The target is a Divergent AAA domain protein from Lachnospiraceae.

Target sequence: MPINADNLSKSADKVSKNADNLSAQYRLILNYVKENKKITSHQAELLLKVKQRRAREILSKMTQSGMLKKQGAYRSTIYVMNDRM

Starting antibody Fv: VH: DVQLVESGGGLVQPGGSLRLSCTVSGISLSSADMTWVRQAPGKGLEYIGYISTGGSTSYADSVKGRFTISKDTSKNTVYLQMNSLRAEDTAVYYCARQLEGMYATPLWGQGTLVTVSS VL: DIQMTQSPSTLSASVGDRVTITCQSSQNLGDSNYLSWYQQKPGKAPKLLIYWADFLLSGVPSRFSGSGSGTEFTLTISSLQPDDFATYYCAGARSTPLVTFGQGTKLEIK

Computed backbone of the complex, before any changes:
Amino acid sequence: MPINADNLSKSADKVSKNADNLSAQYRLILNYVKENKKITSHQAELLLKVKQRRAREILSKMTQSGMLKKQGAYRSTIYVMNDRM
Amino acid sequence: DVQLVESGGGLVQPGGSLRLSCTVSGISLSSADMTWVRQAPGKGLEYIGYISTGGSTSYADSVKGRFTISKDTSKNTVYLQMNSLRAEDTAVYYCARQLEGMYATPLWGQGTLVTVSS
Amino acid sequence: DIQMTQSPSTLSASVGDRVTITCQSSQNLGDSNYLSWYQQKPGKAPKLLIYWADFLLSGVPSRFSGSGSGTEFTLTISSLQPDDFATYYCAGARSTPLVTFGQGTKLEIK
Repeated sequence: MPINADNLSKSADKVSKNADNLSAQYRLILNYVKENKKITSHQAELLLKVKQRRAREILSKMTQSGMLKKQGAYRSTIYVMNDRM
Repeated sequence: DVQLVESGGGLVQPGGSLRLSCTVSGISLSSADMTWVRQAPGKGLEYIGYISTGGSTSYADSVKGRFTISKDTSKNTVYLQMNSLRAEDTAVYYCARQLEGMYATPLWGQGTLVTVSS
Repeated sequence: DIQMTQSPSTLSASVGDRVTITCQSSQNLGDSNYLSWYQQKPGKAPKLLIYWADFLLSGVPSRFSGSGSGTEFTLTISSLQPDDFATYYCAGARSTPLVTFGQGTKLEIK
């Protein structure tokens, strides 16, 4: 799609909407971890009402962003607050 | 474990050019939005611009056309190319990590001083 | 586009005081309230305290709190400690990652 004033405006609106949705999901997860000290992908699945694959994707984004820290491996994987954020 | 280190500051004459570097460790630039913020001596913070994970950039009006933000993901380094420098560009320049979905910068470098003077 | 106006510019207070700093946006920041608060001490980089207007960053003391929505936002320190004397900045964003800082509030010991 060629970039011009109209296309740029529509692209900016889409970016804002996606950021707002992601902000809401992050806020839910961060509040949960603040209260419960940890979250698993299954708990995120239930909390966000999304499929397990999507929950893992969101947690992975939060870990890569430094909001969470991943601990454990495989079936014992948990996510906690990243104190060094 | 994430760390940002600015370098390349120094004394430069008006009209000159200077390139600042921000070396990032602990996270890949392919997953991090980065921003440059400056602070003139005794003054407040001024946003300069950002670079997204995909390489999209945006600039404050005060530097648009003179400053360019770029990155080299293989070196995990963000650059600020400053051209046509003016006395009012004298400041400490910080790189900072901006978090997706938050529009906030929880992690800052310690800054590098740029002095534009004859 | 967005202007952020802080008040007061300078605030004198004693240890133990409750202090309030306000930040006003020229535009409604929307439901997501992309408004953050930073603390800066001389010779140091700014430190993020609060984001999303009222969300306290992990590791920040609970005496710090944020409130507000739309165009008016407040940072409160419930019981001022010696470590809190610093300059405070708000920063706002709306629909883009472009952030605008307020001009700062210097909090000084009385």

All structures and binding outcomes here are computed predictions, and none comes from an assay.

The first step was H:Leu99Ile in CDR-H3, where leucine lay against the target's Ser65, Met67 and Met85. (H: and L: mark the antibody's heavy and light chains, each numbered sequentially; target residues have no prefix.) The variant outperformed the start in silico and became the running best. Isoleucine stayed against Ser65, but the contacts thinned overall and do not explain the gain.

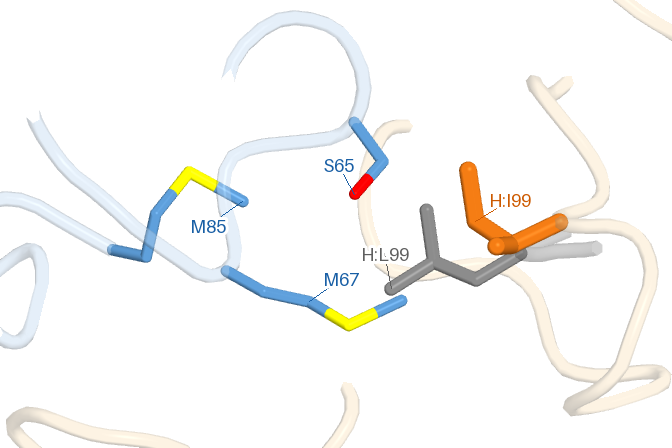
H:Leu99Ile beside Ser65, Met67 and Met85, with the old side chain gray, the new one orange and target residues blue. Only one of the repeated predictions is pictured each time, with dashes for its possible hydrogen bonds; the discussion ignores those that don't recur across predictions.

Next came L:Ser58Gly in CDR-L2, removing a serine that hydrogen-bonded to the backbone of Asn82. The change was predicted to be neutral and was not kept. Glycine only grazed Asn82 and Asp83, so that bond appeared dispensable.

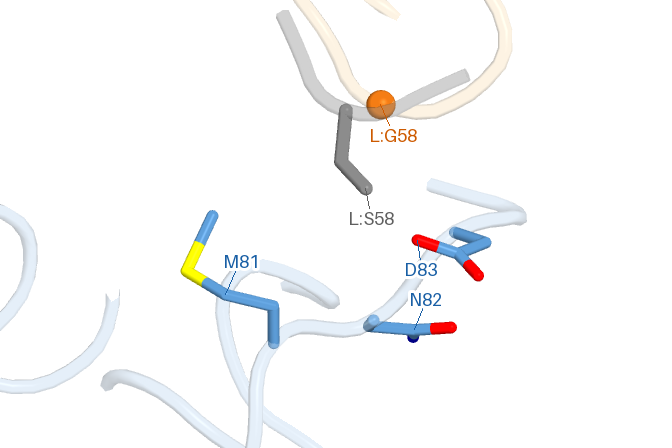
L:Ser58Gly near Met81, Asn82 and Asp83.

L:Trp52Glu replaced a CDR-L2 tryptophan that hydrogen-bonded to Ser23 and rested on Tyr26, Arg27 and Leu30 along a target helix. By the model, this design was far less likely to bind. No reliable binding pose emerged. Glutamate might in principle pair with Arg27, but it probably could not replace the broad surface of an indole ring.

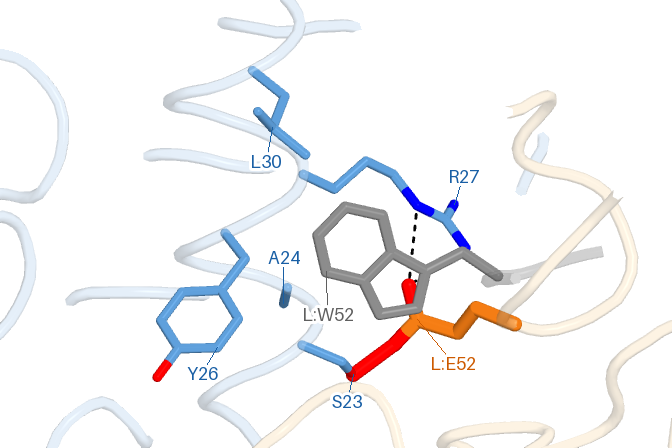
L:Trp52Glu with Ser23, Ala24, Tyr26, Arg27 and Leu30.

L:Ser58Val returned to the serine bonded to Asn82's backbone. Predicted binding was about the same, and the running best stood. Valine leaned on Asp83 instead, suggesting that this position could make do with either a polar or a nonpolar contact.

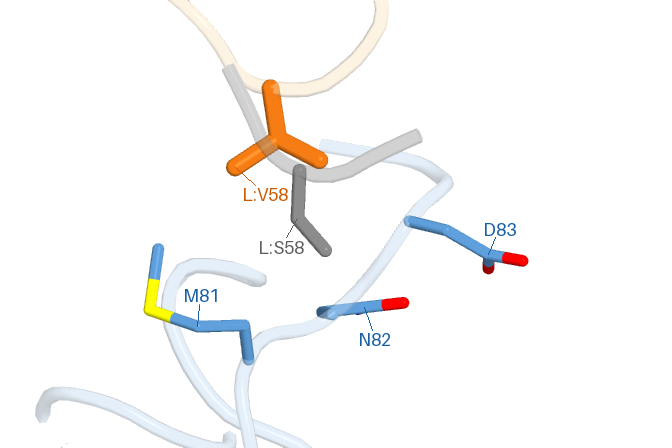
L:Ser58Val near Met81, Asn82 and Asp83.

The following step combined L:Trp52Gly with L:Ser95Thr. The tryptophan had covered the helix from Ser23 to Leu30, while the CDR-L3 serine touched Ser16 and hydrogen-bonded to Asp20. Together the changes were predicted to be deleterious. Glycine hardly reached Arg27, threonine held no lasting contact, and the antibody shifted, forming a salt bridge from H:Glu100 to Lys61. Losing the ring was a plausible cause, though the two changes could not be separated.

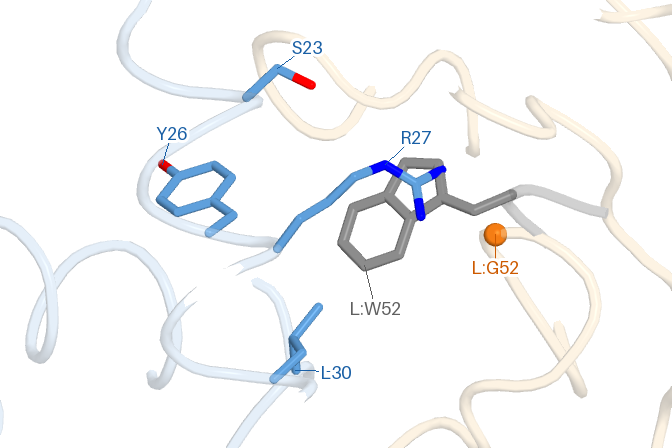
L:Trp52Gly with Ser23, Tyr26, Arg27 and Leu30.

L:Trp52Lys put a positive charge in place of the same ring over Tyr26, Arg27 and Leu30. It underperformed badly in silico, and the model could not place the antibody with confidence. Since both charges had fared poorly, the site probably needed a large, mostly nonpolar surface.

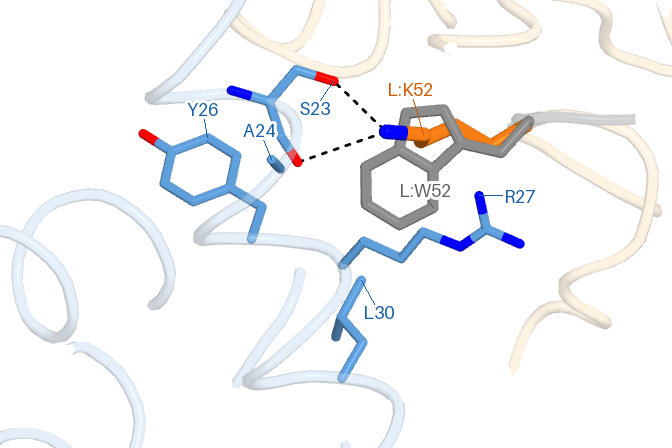
L:Trp52Lys with Ser23, Ala24, Tyr26, Arg27 and Leu30.

L:Leu57Gly removed a CDR-L2 side chain that just brushed Met85. The design was about as likely to bind, by the model, and was set aside. Glycine made no stable contact and H:Pro106 also left Met85, hinting that these contacts at the target's tail contributed little.

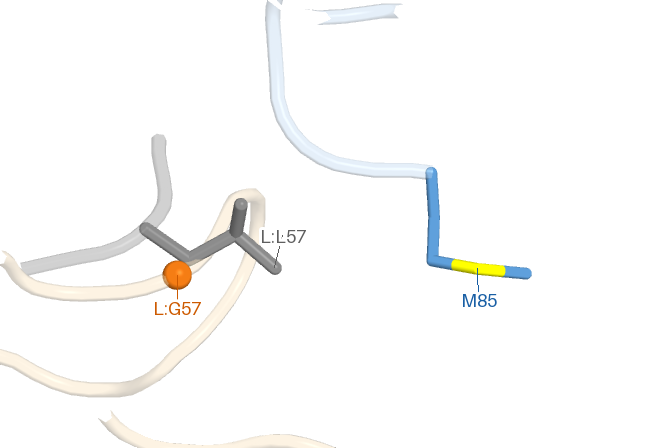
L:Leu57Gly near Met85.

In CDR-L1, L:Asp31Ser changed an aspartate at the edge of Arg27's reach. This was predicted to be neutral, so aspartate stayed. Serine was just as marginal a neighbor, and the charge had presumably been too loosely engaged to matter.

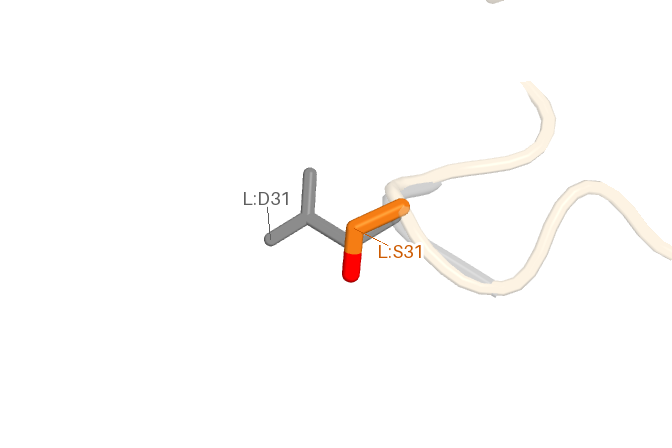
L:Asp31Ser, with no target residue close enough to draw.

L:Tyr34Asp, in the same loop, replaced a tyrosine that lay against Ser23 and hydrogen-bonded to Asp20 and the backbone of Ala19. The variant underperformed the running best in silico. Aspartate scarcely met Ser23, and the pose moved. It was likely too short to cover this part of the helix, and its negative charge was a poor match for nearby Asp20.

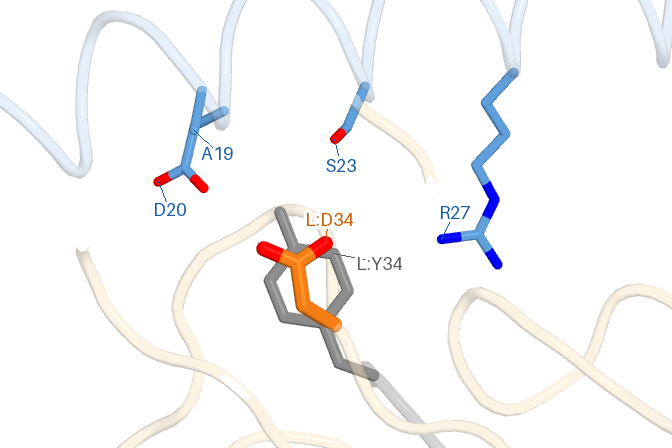
L:Tyr34Asp with Ala19, Asp20, Ser23 and Arg27.

H:Ile27Thr altered a CDR-H1 residue resting against Gln64. By the model, the result was more likely to bind, and it became the running best. Threonine made only glancing contact with Gln64, while L:Ser58 gained a hydrogen bond to Asp83. A smaller, polar side chain may have suited the glutamine's surroundings, but the contacts offer no firm explanation.

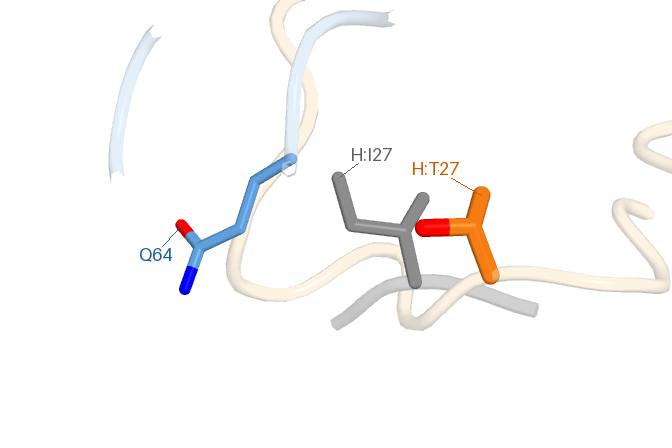
H:Ile27Thr beside Gln64.

L:Tyr34Trp and L:Pro97Tyr arrived together. The old tyrosine touched Ser23 and hydrogen-bonded to Ala19 and Asp20, whereas the CDR-L3 proline had no regular target partner. The pair was predicted to be beneficial, and both were carried forward. Tryptophan lay against Ala19 and hydrogen-bonded to Ser23, which lost its bond to L:Trp52. L:Asp54 formed a salt bridge with Arg27, although L:Asp31 came near the like-charged Asp20. L:Tyr97 made no lasting contact, but this step alone could not assign credit.

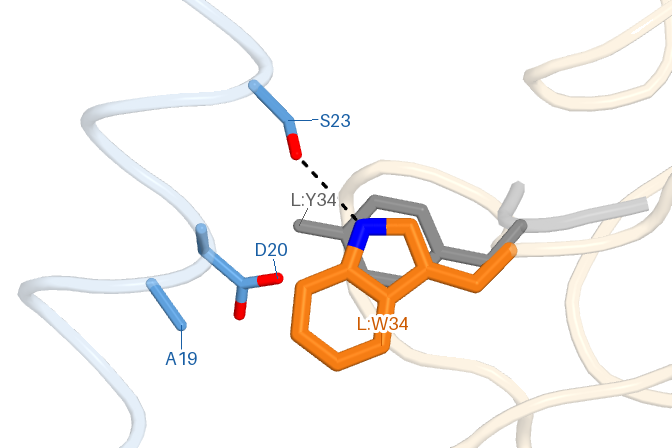
L:Tyr34Trp with Ala19, Asp20 and Ser23.

H:Gly101Leu added a side chain to a CDR-H3 residue whose backbone hydrogen-bonded to Ser23. The design was less likely to bind, by the model. Leucine kept that bond and reached Ala19, Leu22 and Tyr26, but H:Arg97 lost Gln64 and Ser65, and H:Glu100 lost Leu22. The added bulk seemed to unseat the rest of the loop.

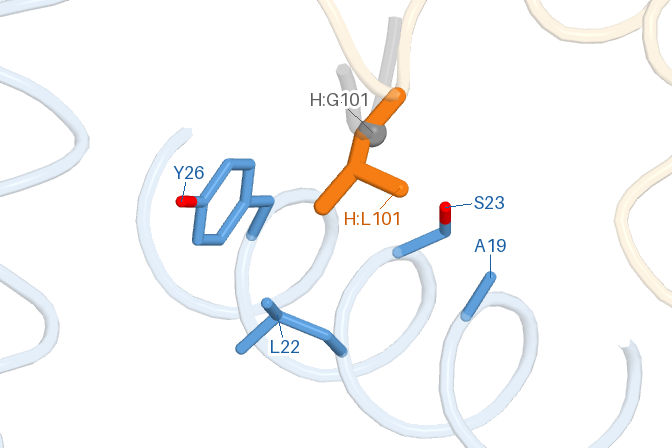
H:Gly101Leu with Ala19, Leu22, Ser23 and Tyr26.

L:Trp34Tyr swapped the tryptophan contacting Ala19 and Ser23 back to tyrosine, leaving L:Tyr97 in place. The reversal was predicted to be deleterious, so tryptophan stayed. Tyrosine recovered its hydrogen bonds to Ala19 and Asp20, but the salt bridge from L:Asp54 to Arg27 disappeared. This isolated a benefit from tryptophan, whose larger ring perhaps seated the light chain better on the helix.

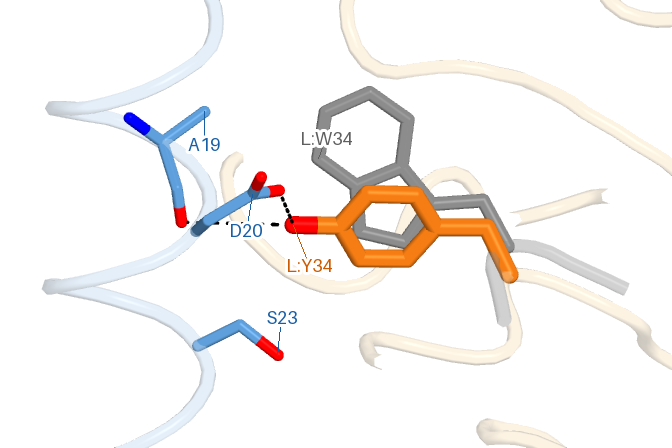
L:Trp34Tyr with Ala19, Asp20 and Ser23.

Another step paired H:Gly101Met with the framework change L:Tyr51His. The glycine's backbone had bonded to Ser23, and the tyrosine had skimmed Leu30. The combination underperformed in silico. Methionine met Ala19, Leu22 and Tyr26 without the backbone bond, and histidine had no consistent partner. As with leucine, H:Arg97 left Ser65 and H:Glu100 left Leu22, again suggesting crowding, though histidine may have shared the blame.

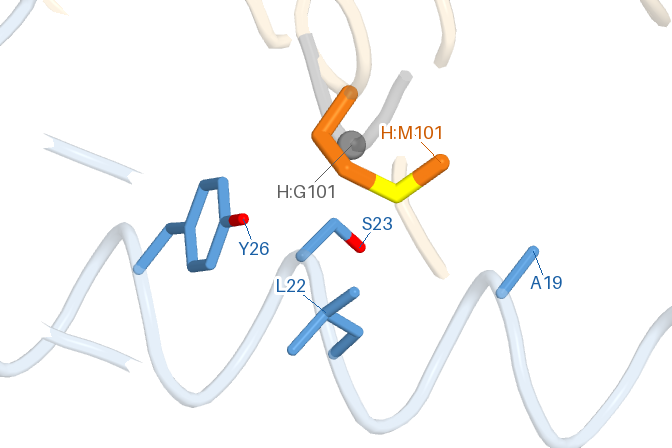
H:Gly101Met with Ala19, Leu22, Ser23 and Tyr26.

H:Ile99Lys brought a charge to the isoleucine position, which by then contacted both Ser65 and Met67. The change was predicted to be strongly deleterious. Lysine still touched Ser65 and hydrogen-bonded to its backbone, but Met67 was released and H:Arg97 lost its hold on Gln64 and Ser65. A positive charge was probably costly beside both a nonpolar methionine and the antibody's own arginine.

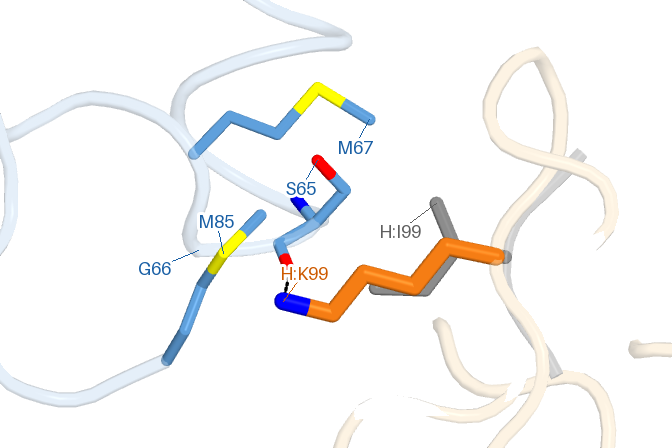
H:Ile99Lys with Ser65, Gly66, Met67 and Met85.

L:Leu56Thr changed a CDR-L2 leucine in faint contact with Lys34. It performed on a par with the running best in silico and was not adopted. The threonine's backbone hydrogen-bonded to Lys34, a peripheral contact that apparently added little.

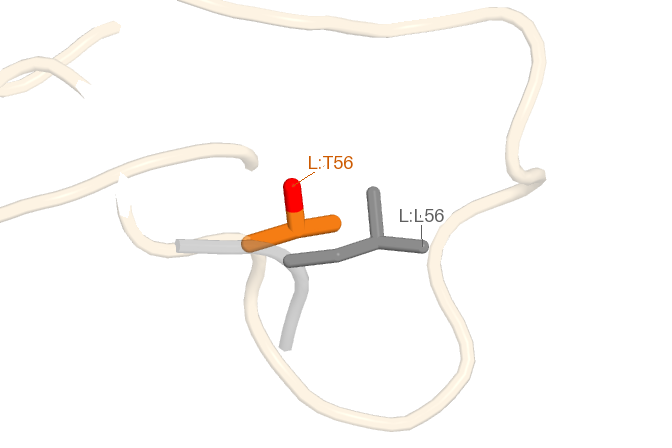
L:Leu56Thr, with no target residue close enough to draw.

L:Leu56Tyr put an aromatic ring at that same position near Lys34. The model found this design much less likely to bind. Tyrosine settled against Arg84 in a shifted pose, H:Asp1 lost its salt bridge to that arginine, and H:Arg97's contacts were rearranged. Since threonine had been tolerated, the ring's bulk may have driven the move.

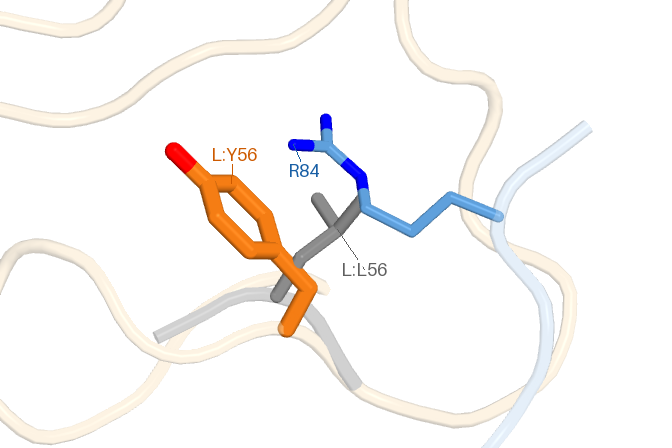
L:Leu56Tyr with Arg84, showing the old binder laid onto the new pose.

The best design overall carried H:Ile27Thr, H:Leu99Ile, L:Tyr34Trp and L:Pro97Tyr. It far outperformed the start in silico, and its interface was predicted with confidence.

Final sequence: VH: DVQLVESGGGLVQPGGSLRLSCTVSGTSLSSADMTWVRQAPGKGLEYIGYISTGGSTSYADSVKGRFTISKDTSKNTVYLQMNSLRAEDTAVYYCARQIEGMYATPLWGQGTLVTVSS VL: DIQMTQSPSTLSASVGDRVTITCQSSQNLGDSNWLSWYQQKPGKAPKLLIYWADFLLSGVPSRFSGSGSGTEFTLTISSLQPDDFATYYCAGARSTYLVTFGQGTKLEIK

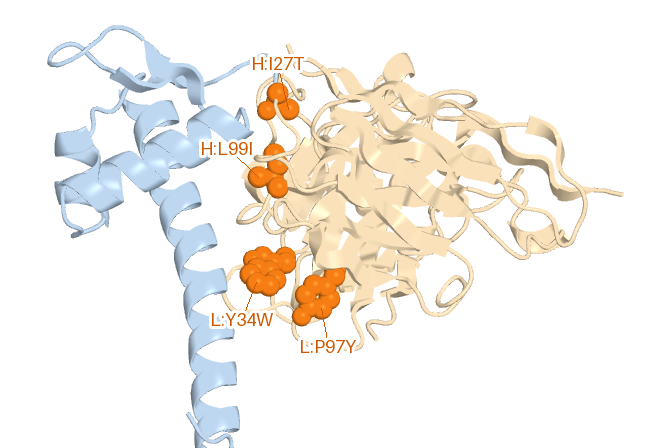
The final complex, with the target pale blue, the binder pale orange and side chains that differ from the start as orange spheres.

For this target, the predictions favor broad aromatic cover of the helix from Ala19 to Leu30. L:Trp52 lay across Ser23, Tyr26, Arg27 and Leu30, and tryptophan was preferred at L:34, against Ala19 and Ser23. L:Phe55 and the L:Asp54 salt bridge completed that face, though neither was varied.

In CDR-H3, they favor a nonpolar isoleucine at H:99 beside Ser65 and Met67, and glycine at H:101, letting the backbone meet Ser23 without crowding. H:Arg97's grip on Gln64 and Ser65 was repeatedly weakened in poorer designs and looks worth preserving. Near Gln64, H:27 did better with threonine than isoleucine, while L:31, L:57 and L:58 tolerated the changes tried.

The predictions argue against charge at L:52, aspartate at L:34, lysine at H:99, and bulk at H:101 or L:56. They give little reward for a new contact that disturbs the ones already holding the interface together.